The target was a CooT family nickel-binding protein from Thermoprotei.

Target sequence: MCELTVKLSNGKEVLVTEDVLGTVYKYMRFSLTLEELTRELGLESWEEAYDFVKRFPAWIAWTPPSFFKYIKEKLCVEKKSTK

Starting antibody Fv, numbered sequentially along each chain: VH: QVQLVQSGAEVVKPGASVKVSCKASGYTDTNYFIHWVRQAPGQGLEWIGSISTKNGYANYAQKFQGRATLTVDTSISTAYMELSRLRSDDTAVYYCTRAPIQASHYMDVWGKGTTVTVSS VL: DIVMTQTPLSLSVTPGQPASISCKSSQSFYYDYGPLYISWYLQKPGQSPQSLIYKASNRFSGVPDRFSGSGSGTDFTLKISRVEAEDVGVYYCGQSFLSPYTFGSGTKVEIK

All structures and effects on binding described here were computed, and none was tested by experiment.

## Design 1: three aromatic residues

H:Y106->G/L:Y30->S/L:F97->A ranked far lower than the starting Fv, which served as the template (H: and L: mark the binder's heavy and light chains; target residues have no prefix). L:F97 in CDR-L3 had rested against Y25, K26 and F30, with its backbone hydrogen-bonded to K26. L:Y30 in CDR-L1 also lay against F30, while H:Y106 in CDR-H3 only grazed D19. The variant could not be placed reliably on the target. Lost aromatic packing around F30 was a plausible cause, though no mutation was isolated.

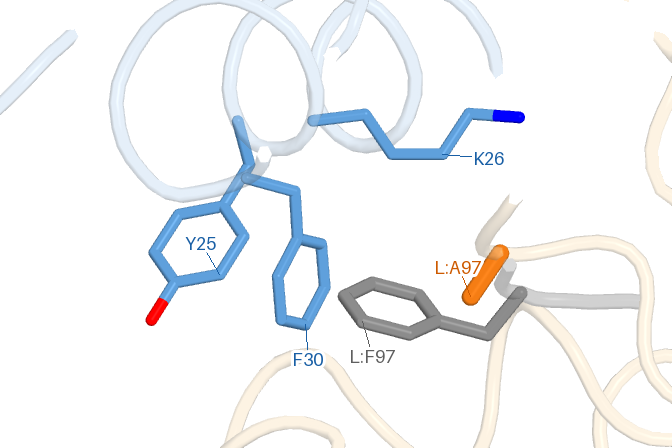
L:F97->A beside Y25, K26 and F30, with the old side chain in gray, the new one in orange and target residues in blue. The close-ups each come from a single predicted structure, whose polar contacts are dashed; a bond that most other predictions lack is treated as absent in the text.

## Design 2: glutamates and a glycine

H:S104->E/H:Y106->E/L:Y33->G was predicted to be very harmful. H:S104 in CDR-H3 had hydrogen-bonded to E40, and L:Y33 in CDR-L1 had covered G22, Y25 and P65 while bonding to the T63 backbone. No dependable complex emerged. The glutamates may have been repelled by E40 and D19, and glycine left nothing to replace the tyrosine ring.

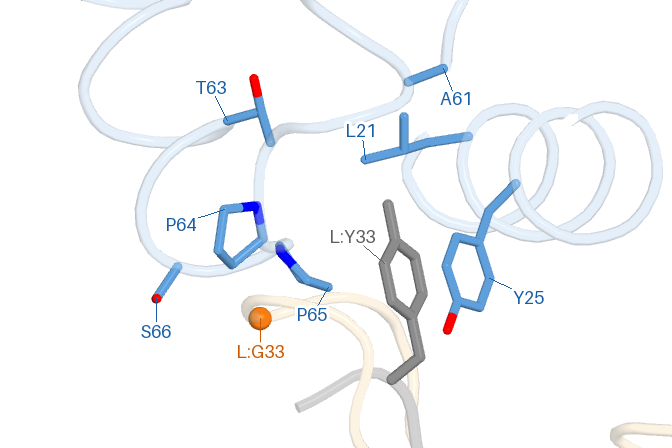
L:Y33->G, overlaid on the template's pose, with Y25, T63, P65 and nearby target residues.

## Design 3: changes in three loops

The template outranked H:F33->I/H:I101->N/L:F29->Y. H:F33 in CDR-H1 had leaned on R39 and E40, H:I101 in CDR-H3 had sat against G42, and L:F29 in CDR-L1 had bonded to Y25 through its backbone. The heavy-chain mutations may have weakened nonpolar packing, but the variant's position was too uncertain to show this.

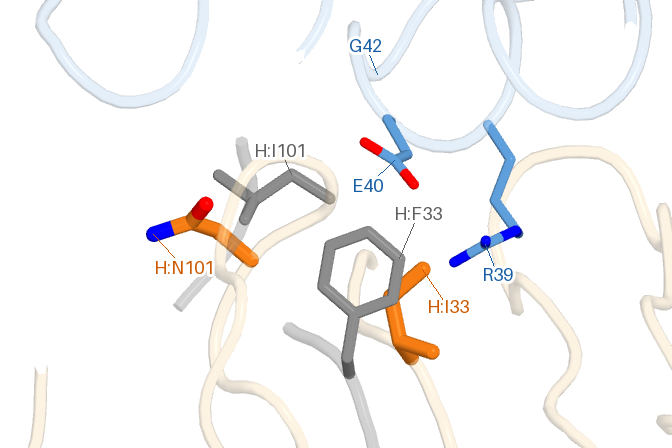
H:F33->I/H:I101->N with target residues R39, E40 and G42.

## Design 4: threonine in CDR-L1

On its own, L:Q27->T ranked far lower. The glutamine had merely brushed F30, yet with threonine the binder had no reliable placement. The contacts did not explain so large an effect.

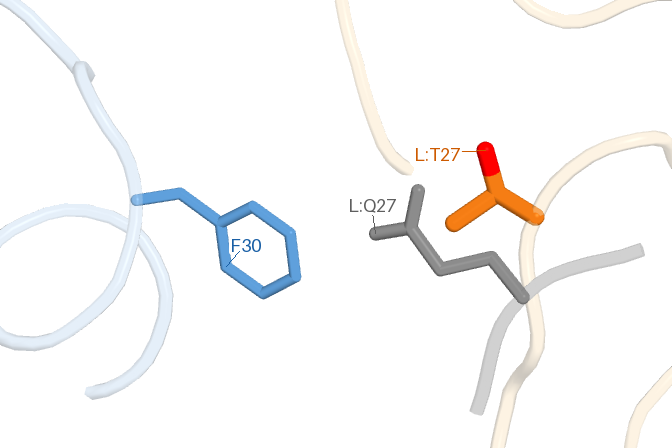
L:Q27->T next to target residue F30.

## Design 5: moving polar groups

H:Q102->L/H:A103->S/L:Y33->F was predicted to be harmful. In CDR-H3, leucine still touched L41 but lacked the amide that had bonded to its backbone, while the new serine turned a marginal contact with D19 into a hydrogen bond. L:F33 kept the ring's packing and added L21, but had no hydroxyl for the T63 backbone.

Elsewhere, H:K54 exchanged its E44 salt bridge for a bond to the G42 backbone, H:F33 left E40, and H:Y57 left R39. The losses apparently outweighed the gains, although no single mutation could be blamed.

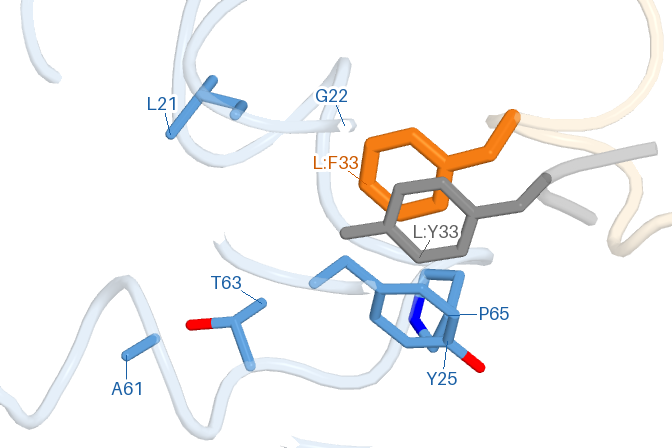
L:Y33->F among target residues L21, G22, Y25, A61, T63 and P65.

## Design 6: asparagine in CDR-H3

H:S104->N ranked below the template. Serine's hydrogen bond to E40 disappeared, and asparagine made only glancing contact with D19. H:K54 again traded E44 for the G42 backbone, and L:Y31 left R29, although H:N59 gained packing on R39 and L:D32 on P65. The short hydroxyl probably fitted beside E40 better than the longer amide.

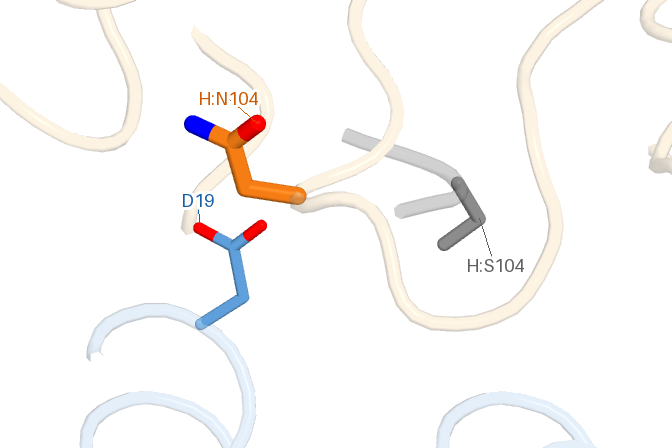
H:S104->N near target residue D19, with the old binder overlaid on the new pose.

## Design 7: three tyrosines

The prediction for H:Y57->D/L:Y31->T/L:Y33->V was that it would be harmful. H:Y57 in CDR-H2 had lain along E35, T38 and R39. In CDR-L1, L:Y31 had contacted Y25, R29 and P64, beside L:Y33 on G22, Y25 and P65. Modeling gave no trustworthy arrangement for the variant. The smaller side chains presumably covered less of these patches, and valine could not retain the bond to T63.

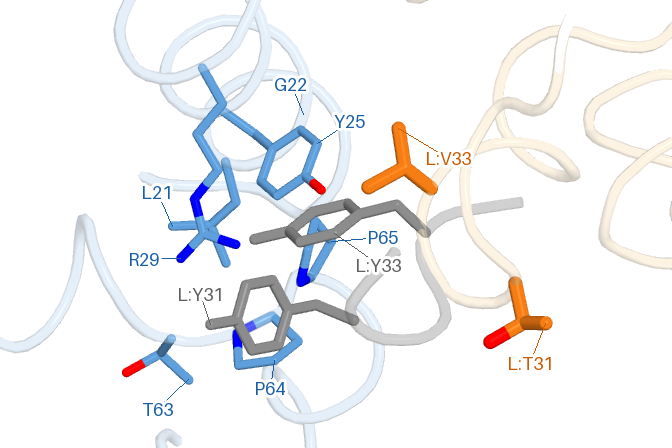
L:Y31->T/L:Y33->V with target residues including Y25, R29, P64 and P65.

## Design 8: heavy-chain polar residues

H:K54->L/H:N59->T/H:S104->D fell far below the template in rank. In CDR-H2, H:K54 had touched G42 and formed a salt bridge with E44, and H:N59 had hydrogen-bonded to E36. H:S104 had bonded to E40. The new contacts could not be established, but removing a positive charge and adding a negative one likely suited this acidic surface poorly.

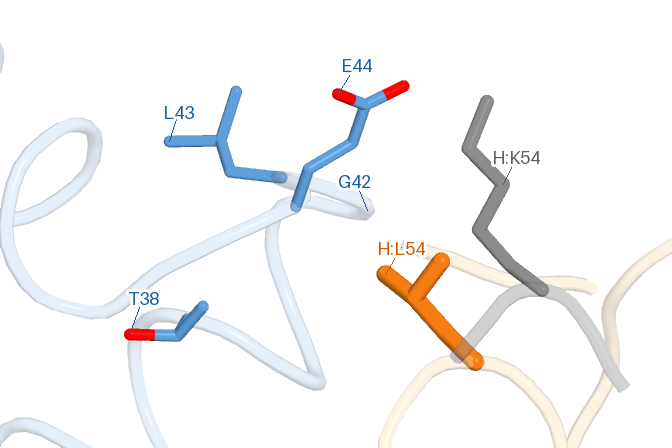
H:K54->L with target residues T38, G42, L43 and E44.

## Design 9: exchanging rings

H:F33->Y/H:H105->Y/L:Y33->F ranked lower. The mutations added a hydroxyl to the ring on R39 and E40, replaced the CDR-H3 histidine that had hydrogen-bonded to D19, and removed the hydroxyl that had reached T63. No convincing pose resulted. L:Y33->F was shared with design 5, which hinted that its hydroxyl mattered, but other mutations accompanied it both times.

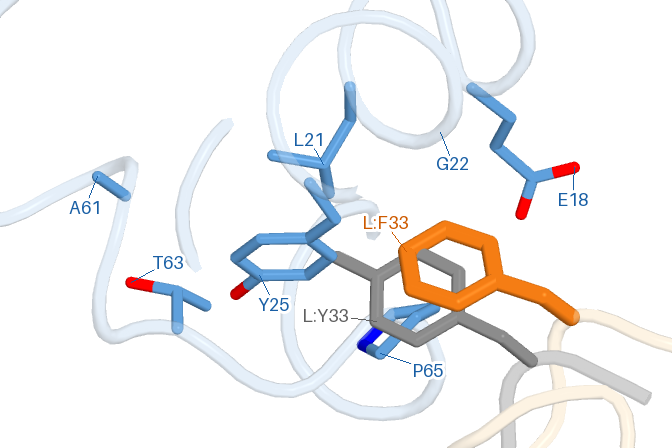
L:Y33->F with G22, Y25, T63, P65 and surrounding target residues.

## Design 10: valine in CDR-H3

H:Q102->V was predicted to be very harmful. Glutamine had both nestled against L41 and hydrogen-bonded to its backbone. Valine is shorter and has no polar group, so losing that reach and bond was a reasonable explanation, though the variant's binding geometry remained unresolved.

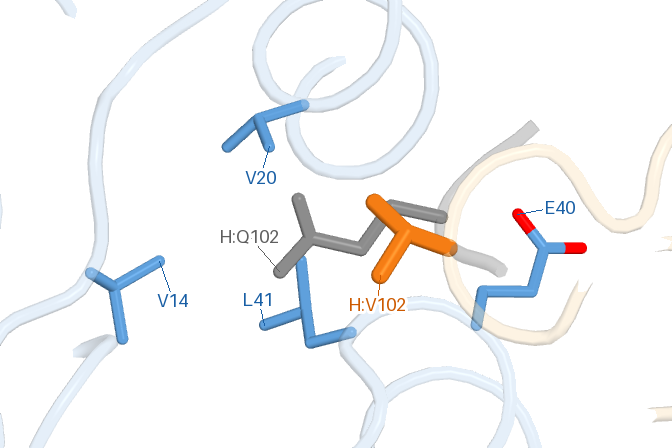
H:Q102->V with target residues V14, V20, E40 and L41.

## Design 11: serine in CDR-L1

With L:L36->S, the design ranked far lower. Leucine had rested against E18, and the serine variant found no well-defined position on the target. Nonpolar bulk here may have supported the interface, the shape of the loop, or both.

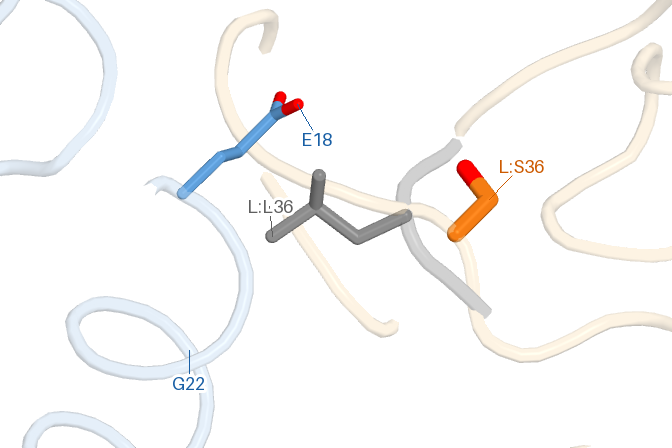
L:L36->S beside target residues E18 and G22.

## Design 12: phenylalanine in CDR-H2

H:S52->F ranked lower than the template. Serine had scarcely reached R39, whereas the ring settled against R39 and G42. However, H:F33 lost its packing on E40, and H:K54 shifted its packing from G42 to E44. The added bulk seemed to win contacts at its neighbors' expense.

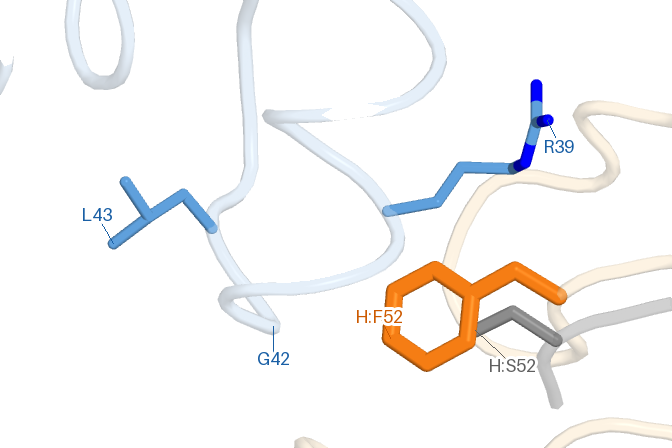
H:S52->F with target residues R39, G42 and L43.

## Design 13: arginine in CDR-H2

H:Y57->R ranked higher and became the template. Tyrosine had lain against E35, T38 and R39. Arginine kept the R39 contact and donated a hydrogen bond to the backbone of E44, in a target loop. H:Q102 gained a backbone-to-backbone bond with E40, H:N59 met R39, and H:K54 bonded to the G42 backbone, while the H:K54 salt bridge and the packing of H:I101 on G42 were lost.

Arginine probably suited the site because its long stem could pack while its positive tip reached backbone oxygen in an acidic region.

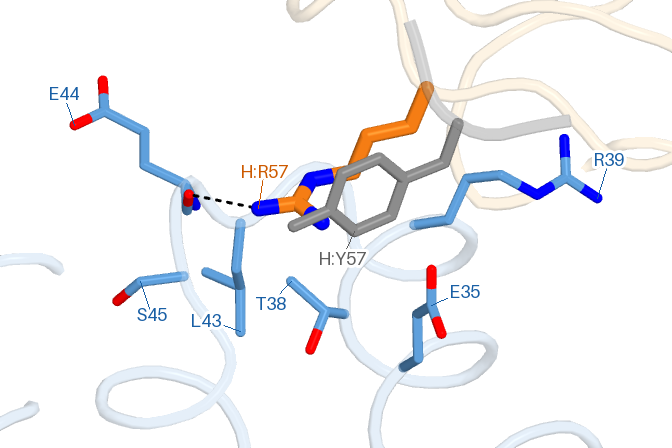
H:Y57->R with target residues E35, T38, R39, L43, E44 and S45.

## Design 14: methionine in CDR-L3

Against the new template, L:F97->M was predicted to be very harmful. Phenylalanine had pressed against K26 and F30, with its backbone bonded to K26, and the methionine variant could not be positioned with confidence. In line with design 1, this suggested a need for a flat, rigid ring that a flexible hydrophobic chain could not meet.

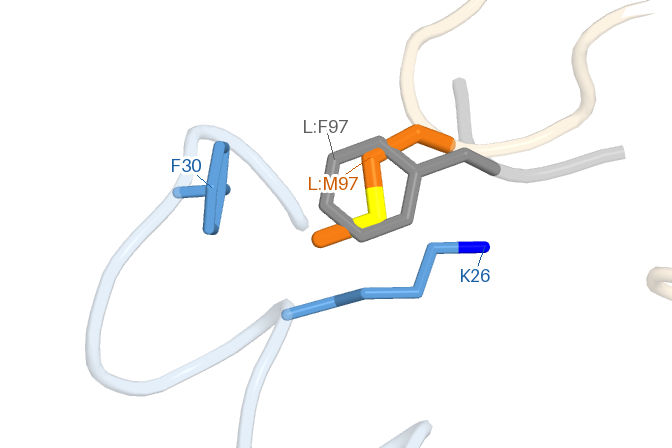
L:F97->M beside target residues K26 and F30.

## Design 15: isoleucine in CDR-H3

H:Q102->I ranked far lower. In this template, glutamine contacted V20 and L41 and bonded to the backbones of E40 and L41. Isoleucine retained only the packing on L41. H:F33 and H:S104 also lost their hold on E40, and H:S50 lost a hydrogen bond to R39. Together with the valine and leucine designs, this implied that the glutamine helped seat the surrounding interface in a way aliphatic residues could not.

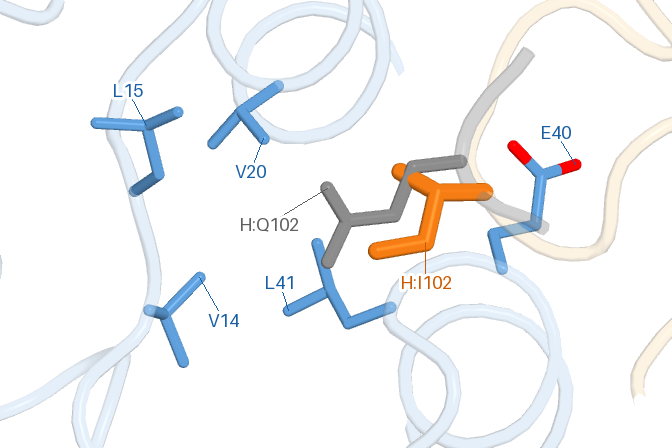
H:Q102->I with target residues V14, L15, V20, E40 and L41.

## Design 16: a tryptophan and arginines

H:N55->W/H:Y106->R/L:K55->R was predicted to be helpful, and all three mutations joined H:Y57->R in the template. Tryptophan in CDR-H2 replaced a bond to the L43 backbone with packing on L43 and E44. H:Y106 had made no consistent contact, whereas arginine lay against D19 and formed a salt bridge with it. L:R55 in CDR-L2 preserved lysine's salt bridges to E18 and D19 and added packing on E18.

H:R57 now also bonded to the L43 backbone, H:I101 returned to G42, and H:A103 met D19, while H:K54 left G42 and L:Y33 left G22. Better charge matching and broader coverage of the target loop were both plausible causes, but their contributions could not be separated.

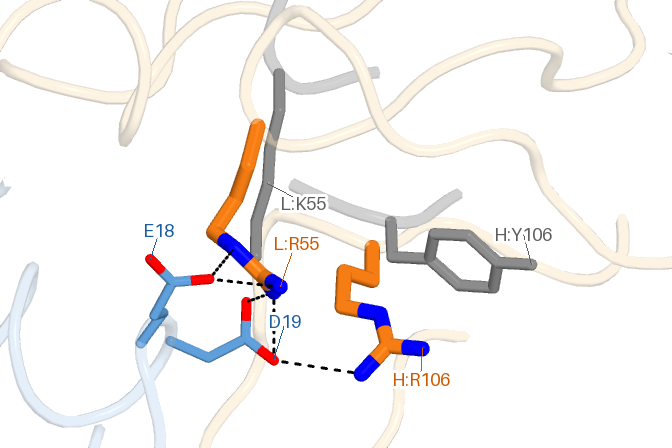
H:Y106->R/L:K55->R with target residues E18 and D19.

## Design 17: a ring at H:59

H:N59->F ranked far below the updated template. Like asparagine, the ring lay against R39, but H:S50 and the H:R57 backbone lost their hydrogen bonds to that arginine. A new bond from L:Y101 to E40 evidently did not compensate. The larger side chain probably disturbed the polar network that CDR-H2 formed around R39.

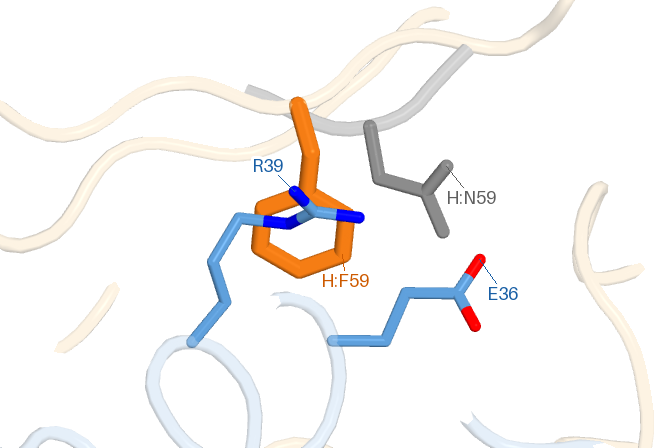
H:N59->F beside target residues E36 and R39.

## The final design and what the target favored

Design 16 was the best overall, carrying H:N55->W/H:Y57->R/H:Y106->R/L:K55->R. It ranked far higher than the starting Fv, and its interface was predicted with moderate confidence.

Final sequence: VH: QVQLVQSGAEVVKPGASVKVSCKASGYTDTNYFIHWVRQAPGQGLEWIGSISTKWGRANYAQKFQGRATLTVDTSISTAYMELSRLRSDDTAVYYCTRAPIQASHRMDVWGKGTTVTVSS VL: DIVMTQTPLSLSVTPGQPASISCKSSQSFYYDYGPLYISWYLQKPGQSPQSLIYRASNRFSGVPDRFSGSGSGTDFTLKISRVEAEDVGVYYCGQSFLSPYTFGSGTKVEIK

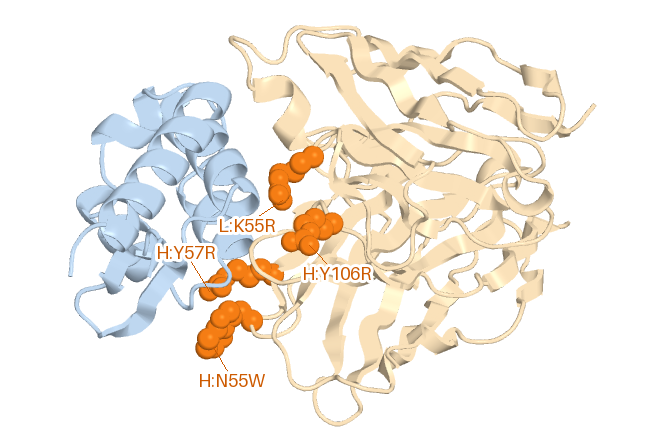
The whole final complex, with the target in pale blue, the binder in pale orange and side chains that differ from the start as orange spheres.

The predictions favored positive charge facing E18 and D19, supplied by H:R106 and L:R55 alongside the hydrogen-bonding H:H105. Along R39 to E44, they favored side chains able to bond to the target's backbone, namely H:R57 and H:Q102, with a small hydroxyl at H:S104 for E40. Compact polar residues at H:S50 and H:N59 accommodated R39, while H:F33, H:W55 and H:I101 provided packing. Of the adopted mutations, only H:Y57->R was supported on its own.

Around Y25, K26, F30 and P65, the models favored light-chain aromatics, most clearly L:F97, accompanied by L:Y30, L:Y33 and L:Y37. They also favored keeping L:L36, which ended up against Y25 and P65, and L:Q27, whose role remained unexplained.

The predictions argued against aliphatic replacements for H:Q102, asparagine at H:104, and bulky rings at H:52 or H:59. Less directly, because the evidence came from combined mutations, they also argued against trimming the CDR-L1 tyrosines or placing acidic side chains opposite the target's carboxylates.